Student: The target is a single-stranded DNA-binding protein from Bacteroidota, and the site is a stretch of beta strands with an adjoining loop.

Target sequence: MMTTKNKVQLIGRMGMNPELNTLPTGTKMTKFSLAVNEGYKNSQGEFVKQTFWFNLVAWGKTAEAIVKNFEKGSEVAIEGKLQSHEYADKEGIKRRTIDILVSQIEKYESPEPKVAPVEFM

Starting nanobody: QVQLQESGGGLVQPGGSLRLSCAASGSIGSGDFVGWYRQAPGKQREPVAISNSYGPEKYAEPVKGRFTISRDNAQNKVYLQMNSLKPEDTAVYYCWLYDFFDNTVSWGQGTQVTVSS

The two are predicted to dock like this:
């Protein structure tokens, strides 16, 4: 059994309508942001909500499916891997960003029927 | 946006080699896509090679095994090493860059490669 060295799984909401881009070779690509909400209780027992934003990218058929099936606000479950890329900005300063290369995406469906809402998280 | 300028073309005999260079006026990010197209007289422009930092390079079938694309992001340059050249490789070769962040494409002016006995 091979050990996976680079794997990411996230559930979150899309922060934008994805757009389909086409490279000169005809290869399709899309990029979008994903908001992942997490919560924890602080030392005083109070619930604290945090939102983490991630940059996602997809190629080929995956890119086409994302643009076709999802829009801003869509809640999705994704699998992918981390990628970094470096560049120099206009001032020549070296920058590094982290993106998630999506290998699988599906609409996230709540595992149980709706119940009376909890007023806090 | 980024301007591209090719060099290294010229006249070469069949079986020979050439190395094309493409200089970018700005940064080539590690996530940017770079590639080469060529256009032979009377023919449509066709892809030759594409590179990104995260996957294997891809090549058009007629050039597989003979051409190698490479990049030097620190020097903002892209290269195409062409070995075992054939008369069919005669064309103007264009480099291109797809900017990962703004989704724009920049094209070079082209450099002539002529393979003739």
């Amino acid at each position: 059994m091979m050990t996976t060295k680079n794997k990411v799984q996230l559930i979150g909401r899309m922060g934008m309508n994805p757009e389909l881009n086409t490279l000169p070779t005809g290869t399709k690509m899309t990029k979008f942001s994903l908001a992942v909400n997490e919560g924890y209780k602080n030392s005083q027992g109070e619930f604290v909500k945090q939102t983490f934003w991630f940059n996602l990218v997809a190629w080929g058929k995956t890119a086409e499916a994302i643009v076709k099936n999802f829009e801003k606000g869509s809640e999705v479950a994704i699998e992918g891997k981390l990628q970094s890329h470096e560049y120099a900005d206009k001032e020549g300063i070296k920058r590094r960003t982290i993106d998630i290369l999506v290998s699988q995406i599906e609409k996230y469906e709540s595992p149980e029927p709706k119940v009376a809402p909890v007023e806090f998280m | 946006q980024v301007q591209l300028q090719e060099s290294g073309g010229g006249l070469v005999q069949p079986g020979g080699s050439l190395r094309l260079s493409c200089a970018a006026s700005g940064s080539i990010g590690s996530g940017d896509f770079v590639g080469w197209y060529r256009q032979a007289p009377g023919k449509q422009r066709e892809p030759v090679a594409i590179s990104n930092s995260y996957g294997p390079e891809k090549y058009a079938e007629p050039v597989k095994g003979r051409f190698t694309i490479s990049r030097d992001n620190a020097q903002n340059k892209v290269y195409l090493q062409m070995n075992s050249l054939k008369p069919e490789d005669t064309a103007v070769y264009y480099c291109w860059l797809y900017d990962f962040f703004d989704n724009t494409v920049s094209w070079g002016q082209g450099t002539q490669v002529t393979v003739s006995s």

How should I read the rounds?

Tutor: All structures and outcomes here are predicted, not measured. Each round mutates the working design, the best binder so far. Numbering is sequential along each chain, not by an antibody scheme.

Student: What do Gly29Tyr and Tyr54Phe do?

Tutor: Gly29 in CDR1 grazes target Glu86 and Tyr87. Tyr54 in CDR2 lies against target Gln83 and His85 and hydrogen-bonds to the Ser84 backbone. The pair is predicted to bind worse, with no reliable pose. Losing the hydroxyl or glycine's flexibility could be responsible.

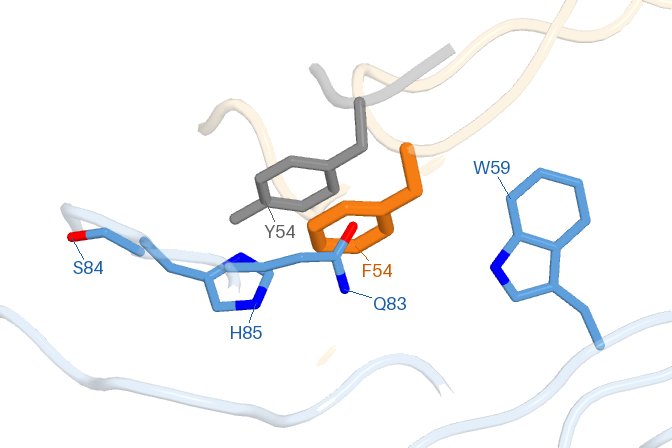
Tyr54Phe, old side chain gray and new orange, with target Gln83, Ser84 and His85 in blue. Here and below, any dashes link polar atoms that lie close in one sampled model; the discussion ignores those that don't recur across predictions.

Student: And Ser27Leu with Ser30Tyr?

Tutor: These CDR1 serines hydrogen-bond to the target backbone at Ala88 and Glu86, respectively. Computed binding goes down. The variant cannot be placed confidently; perhaps the larger side chains crowd that backbone.

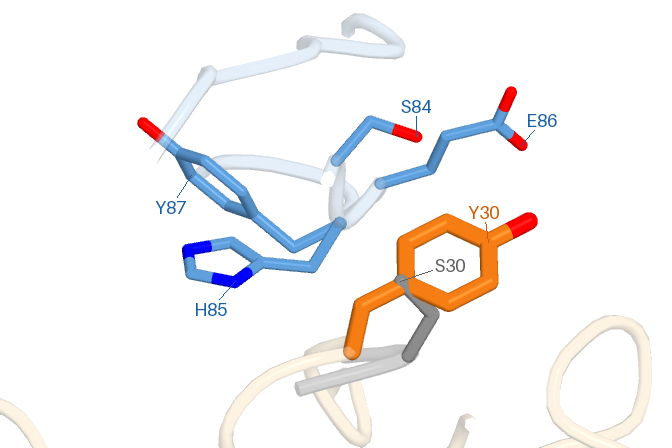
Ser30Tyr, overlaid on the earlier pose, with target His85, Glu86 and Tyr87.

Student: What about Ser27Arg and Phe100Ile?

Tutor: Ser27 touches target Ala88, while Phe100 in CDR3 rests against target Lys31, Val57, His85 and Asp99. The mutations are predicted to impair binding. No dependable pose emerges, though isoleucine may cover that patch less well than a ring.

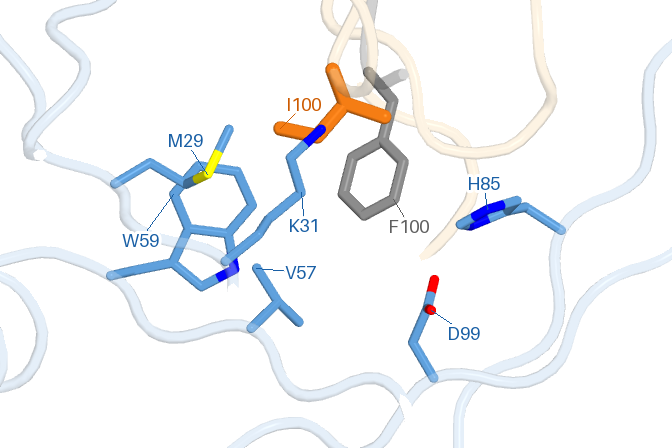
Phe100Ile, overlaid on the earlier pose, with target Lys31, Val57, His85 and Asp99.

Student: How do Ile50Asn and Tyr54Thr fare?

Tutor: In CDR2, Ile50 meets target Thr25, and Tyr54 spans target Gln83 to His85. This variant is inferior by the score, and its placement is uncertain. Both mutations remove nonpolar surface, a plausible cost.

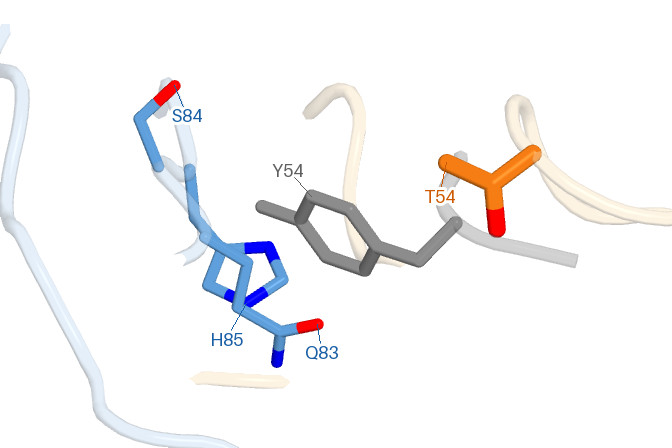
Tyr54Thr with target Gln83, Ser84 and His85.

Student: What happens with Gly31Lys and Gly55Phe?

Tutor: Gly31 in CDR1 only brushes target His85, and Gly55 in CDR2 has no consistent contact. Computed binding goes up, making this the working design. Binder Lys31 lies against target His85 and forms a salt bridge with target Asp99, while binder Phe55 meets target Trp59. Binder Ser53 and Tyr54 gain hydrogen bonds to target His85 and Asp99, respectively, although binder Ser27 and Ser30 lose bonds to the target backbone. Charge pairing and aromatic packing could both contribute.

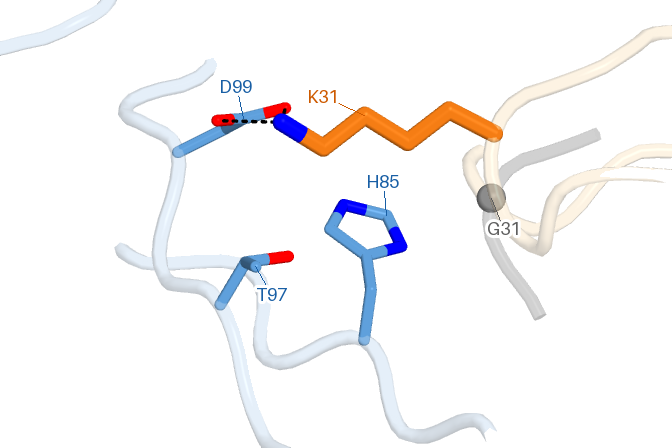
Gly31Lys with target His85, Thr97 and Asp99.

Student: And Ser30Val with Tyr54Pro?

Tutor: Ser30 now skims target His85 to Tyr87. Tyr54 contacts target Trp59, Gln83 and His85, besides bonding to Asp99. The variant is predicted to bind worse. Val30 reaches target His85 and Tyr87, but Pro54 retains only His85, and binder Ser53 loses its hydrogen bond. Removing the tyrosine is the likelier cause.

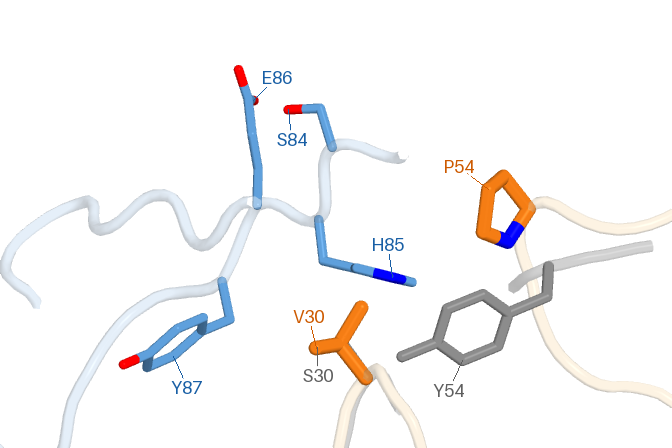
Tyr54Pro and Ser30Val, with the old binder overlaid on the new pose, beside target His85 and Tyr87.

Student: What about Ser30Phe and Tyr54Leu?

Tutor: From those same starting contacts, computed binding stays about level, and the working design stands. Phe30 covers target His85, Tyr87 and Thr97. Leu54 touches target His85 and makes a backbone hydrogen bond to Gln83, but lacks tyrosine's bond to target Asp99. Gains at one position may offset losses at the other.

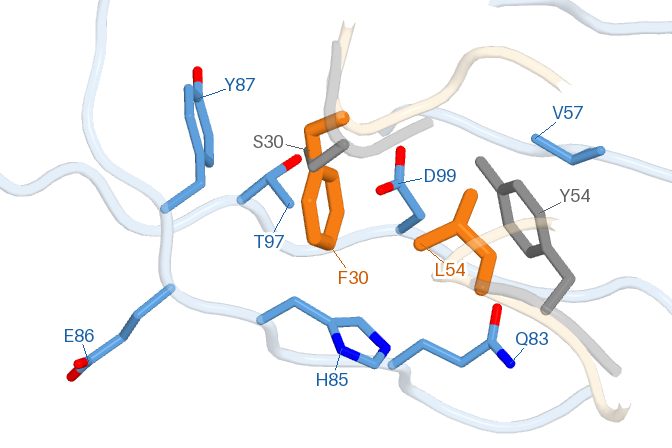
Tyr54Leu and Ser30Phe with target Gln83, His85, Tyr87 and Thr97.

Student: How do Ser30Leu and Ser53Thr fare?

Tutor: Ser30 has only its glancing contacts, while Ser53 hydrogen-bonds to target His85. The pair is far inferior by the score, with no trustworthy pose. Threonine's extra methyl might disturb that bond, but the two effects cannot be separated.

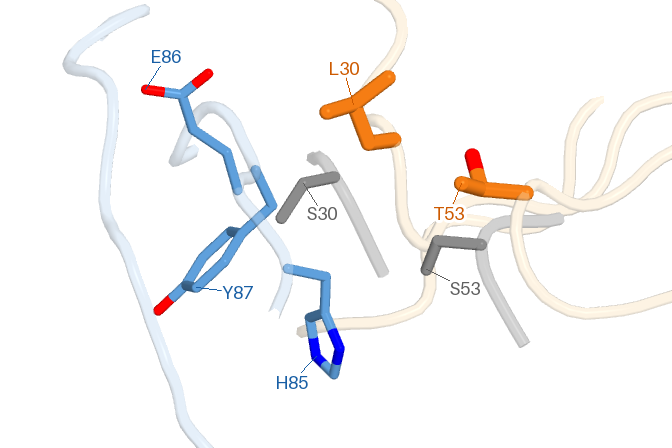
Ser30Leu and Ser53Thr with target His85, Glu86 and Tyr87.

Student: What do Phe33Ile and Phe100Trp do?

Tutor: Phe33 in CDR1 touches target Leu23 and Trp59; Phe100 now sits against target Met29, Lys31 and Val57. The variant is predicted to bind far better and becomes the working design. Ile33 keeps both partners. Trp100 keeps its own, including a backbone hydrogen bond to target Lys31, and also reaches target Trp59, as does binder Asn52. One smaller and one larger side chain may together fit this hydrophobic patch more closely.

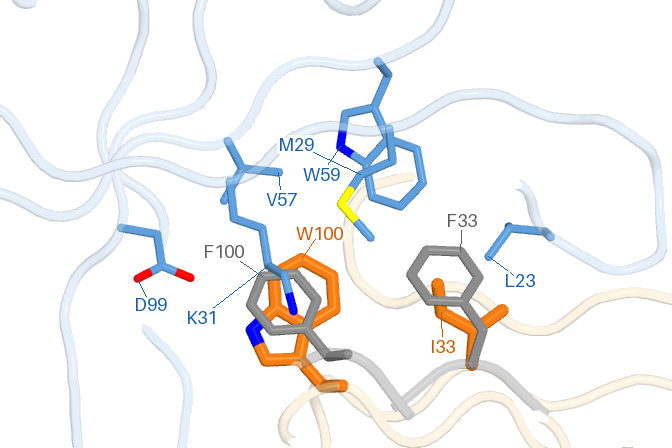
Phe100Trp and Phe33Ile with target Leu23, Met29, Val57 and Trp59.

Student: And Asn52Leu with Tyr98Lys?

Tutor: Asn52 in CDR2 leans on target Trp59, and Tyr98 in CDR3 on target Leu23 and Met29. Computed binding goes down sharply, and the pose is unresolved. A charge beside those nonpolar residues may be costly, though Leu52 could also fit poorly.

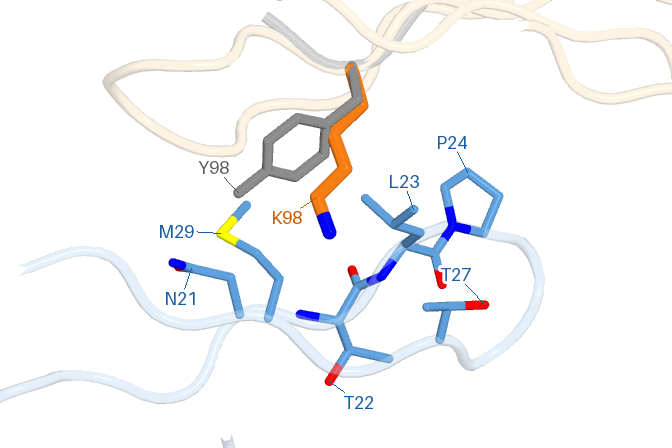
Tyr98Lys, overlaid on the earlier pose, with target Asn21, Leu23 and Met29.

Student: What about Tyr98Leu and Asp102Tyr?

Tutor: Tyr98 has those same partners, and nearby Asp102 grazes target Lys90. The mutations are predicted to impair binding. Leu98 keeps target Leu23 but loses Met29, while Tyr102 finds no lasting partner. Spanning both target residues may take a ring at binder position 98.

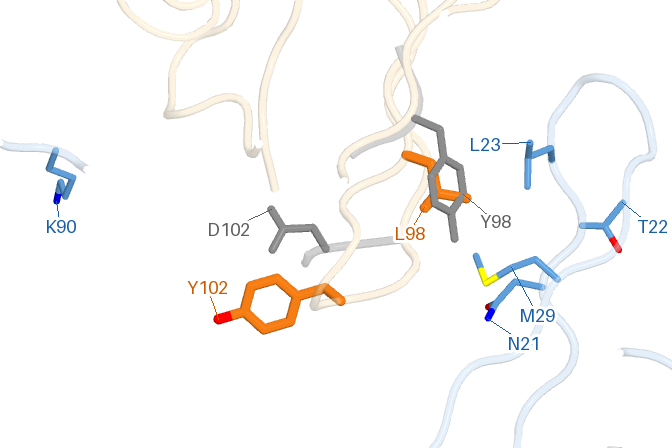
Tyr98Leu and Asp102Tyr with target Leu23, Met29 and Lys90.

Student: What happens with Phe55Leu and Asp99Ser?

Tutor: Phe55 touches target Trp59; the binder's own Asp99, in CDR3, has no stable target contact. The result is inferior by the score. Leu55 still meets Trp59 and Ser99 adds nothing, so the contacts do not explain the drop.

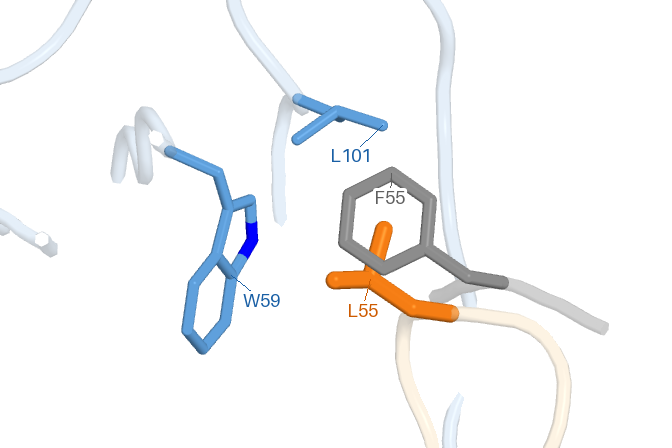
Phe55Leu with target Trp59 and Leu101.

Student: And Asn52Pro with Trp100Glu?

Tutor: Both old residues touch target Trp59, and Trp100 also covers target Met29, Lys31 and Val57. The variant is predicted to bind far worse and has no reliable placement. Glutamate probably suits this largely nonpolar patch poorly, and proline may distort CDR2.

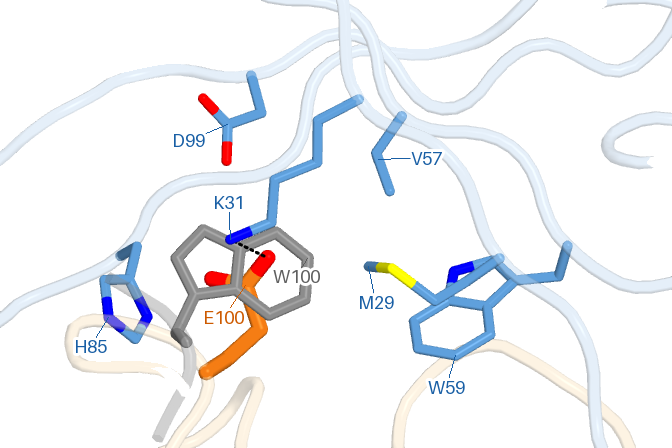
Trp100Glu with target Met29, Lys31, Val57 and Trp59.

Student: How do Gly29Ser and Trp100Phe fare?

Tutor: Gly29 now has no regular partner, and Trp100 covers that same patch. Computed binding is about unchanged, so the working design stays. Ser29 meets target Tyr87, Phe100 loses target Trp59, and binder Lys31 gains a hydrogen bond to target Thr97. Either these gains compensate, or Phe33Ile supplies much of the earlier improvement.

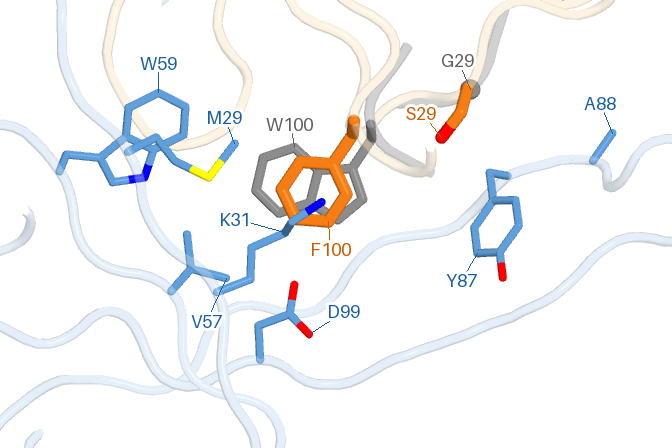
Trp100Phe and Gly29Ser with target Met29, Val57, Trp59 and Tyr87.

Student: What do Ser30Val and Asn103Asp do?

Tutor: In this working design, Ser30 hydrogen-bonds to the backbone of target Glu86. Asn103 in CDR3 touches target Asn21 and hydrogen-bonds to target Lys31. The pair is predicted to improve binding and is kept. Val30 trades the hydrogen bonds for packing against target His85 and Tyr87, while Asp103 keeps target Asn21 and forms a salt bridge with target Lys31. Either change could help.

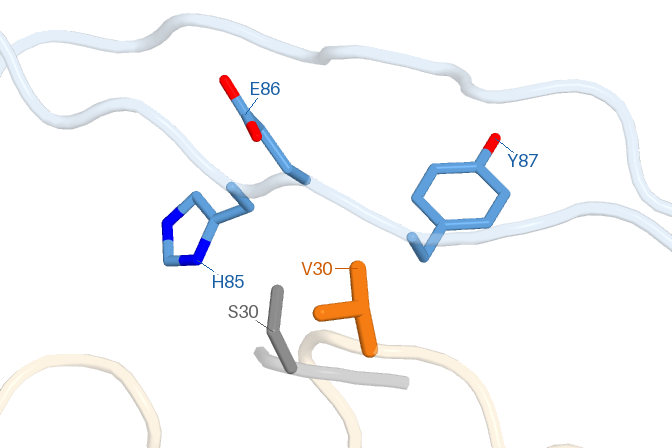
Ser30Val with target His85, Glu86 and Tyr87.

Student: And Phe55Tyr with Asp103Val?

Tutor: Phe55 rests on target Trp59, and Asp103 holds that salt bridge. Computed binding goes down steeply. Tyr55 adds target Leu101, but Val103 scarcely reaches target Asn21 or Lys31, and binder Trp100 loses target Trp59. The missing charge pair is a likely cause, though Tyr55 may contribute.

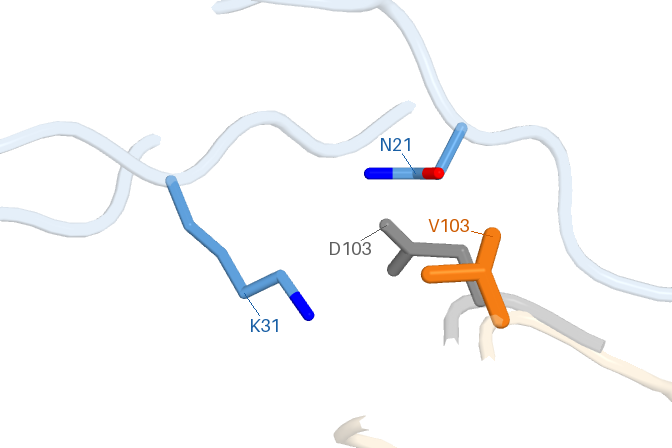
Asp103Val with target Asn21 and Lys31.

Student: Which design is best overall?

Tutor: The one carrying Ser30Val, Gly31Lys, Phe33Ile, Gly55Phe, Phe100Trp and Asn103Asp. It is predicted to bind far better than the start, with a confidently modelled interface.

Its sequence: QVQLQESGGGLVQPGGSLRLSCAASGSIGVKDIVGWYRQAPGKQREPVAISNSYFPEKYAEPVKGRFTISRDNAQNKVYLQMNSLKPEDTAVYYCWLYDWFDDTVSWGQGTQVTVSS

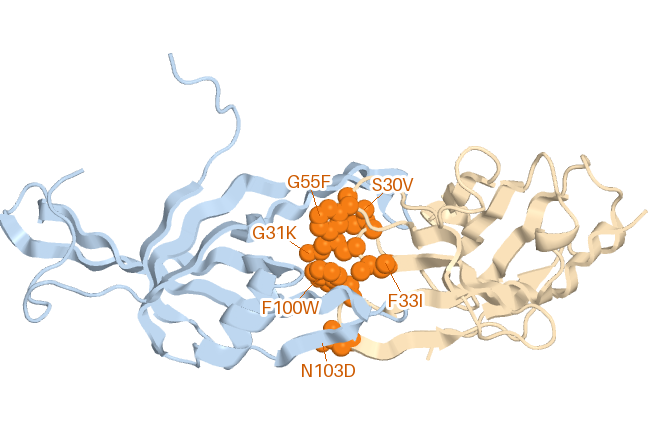
The final complex, target pale blue and binder pale orange, with side chains that differ from the start as orange spheres.

Student: What does this target want from a binder?

Tutor: The predictions favor hydrophobic cover over target Leu23, Met29, Val57 and Trp59, supplied by binder Ile33 and aromatic rings at 55, 98 and 100. They also favor two charge pairs: binder Lys31 with target Asp99, and binder Asp103 with target Lys31. Around target His85, they prefer a nonpolar side chain such as valine at binder position 30, with hydrogen-bonding Ser53 and Tyr54. Binder Tyr37, Trp96, Val105 and Trp107 surround target Pro24, though no round tests them.

They disfavor shrinking binder Tyr54, replacing those rings with charged or aliphatic side chains, swapping binder Asn52 for leucine or proline, and making position 103 nonpolar. Because the mutations come in pairs, each single-position preference remains an inference.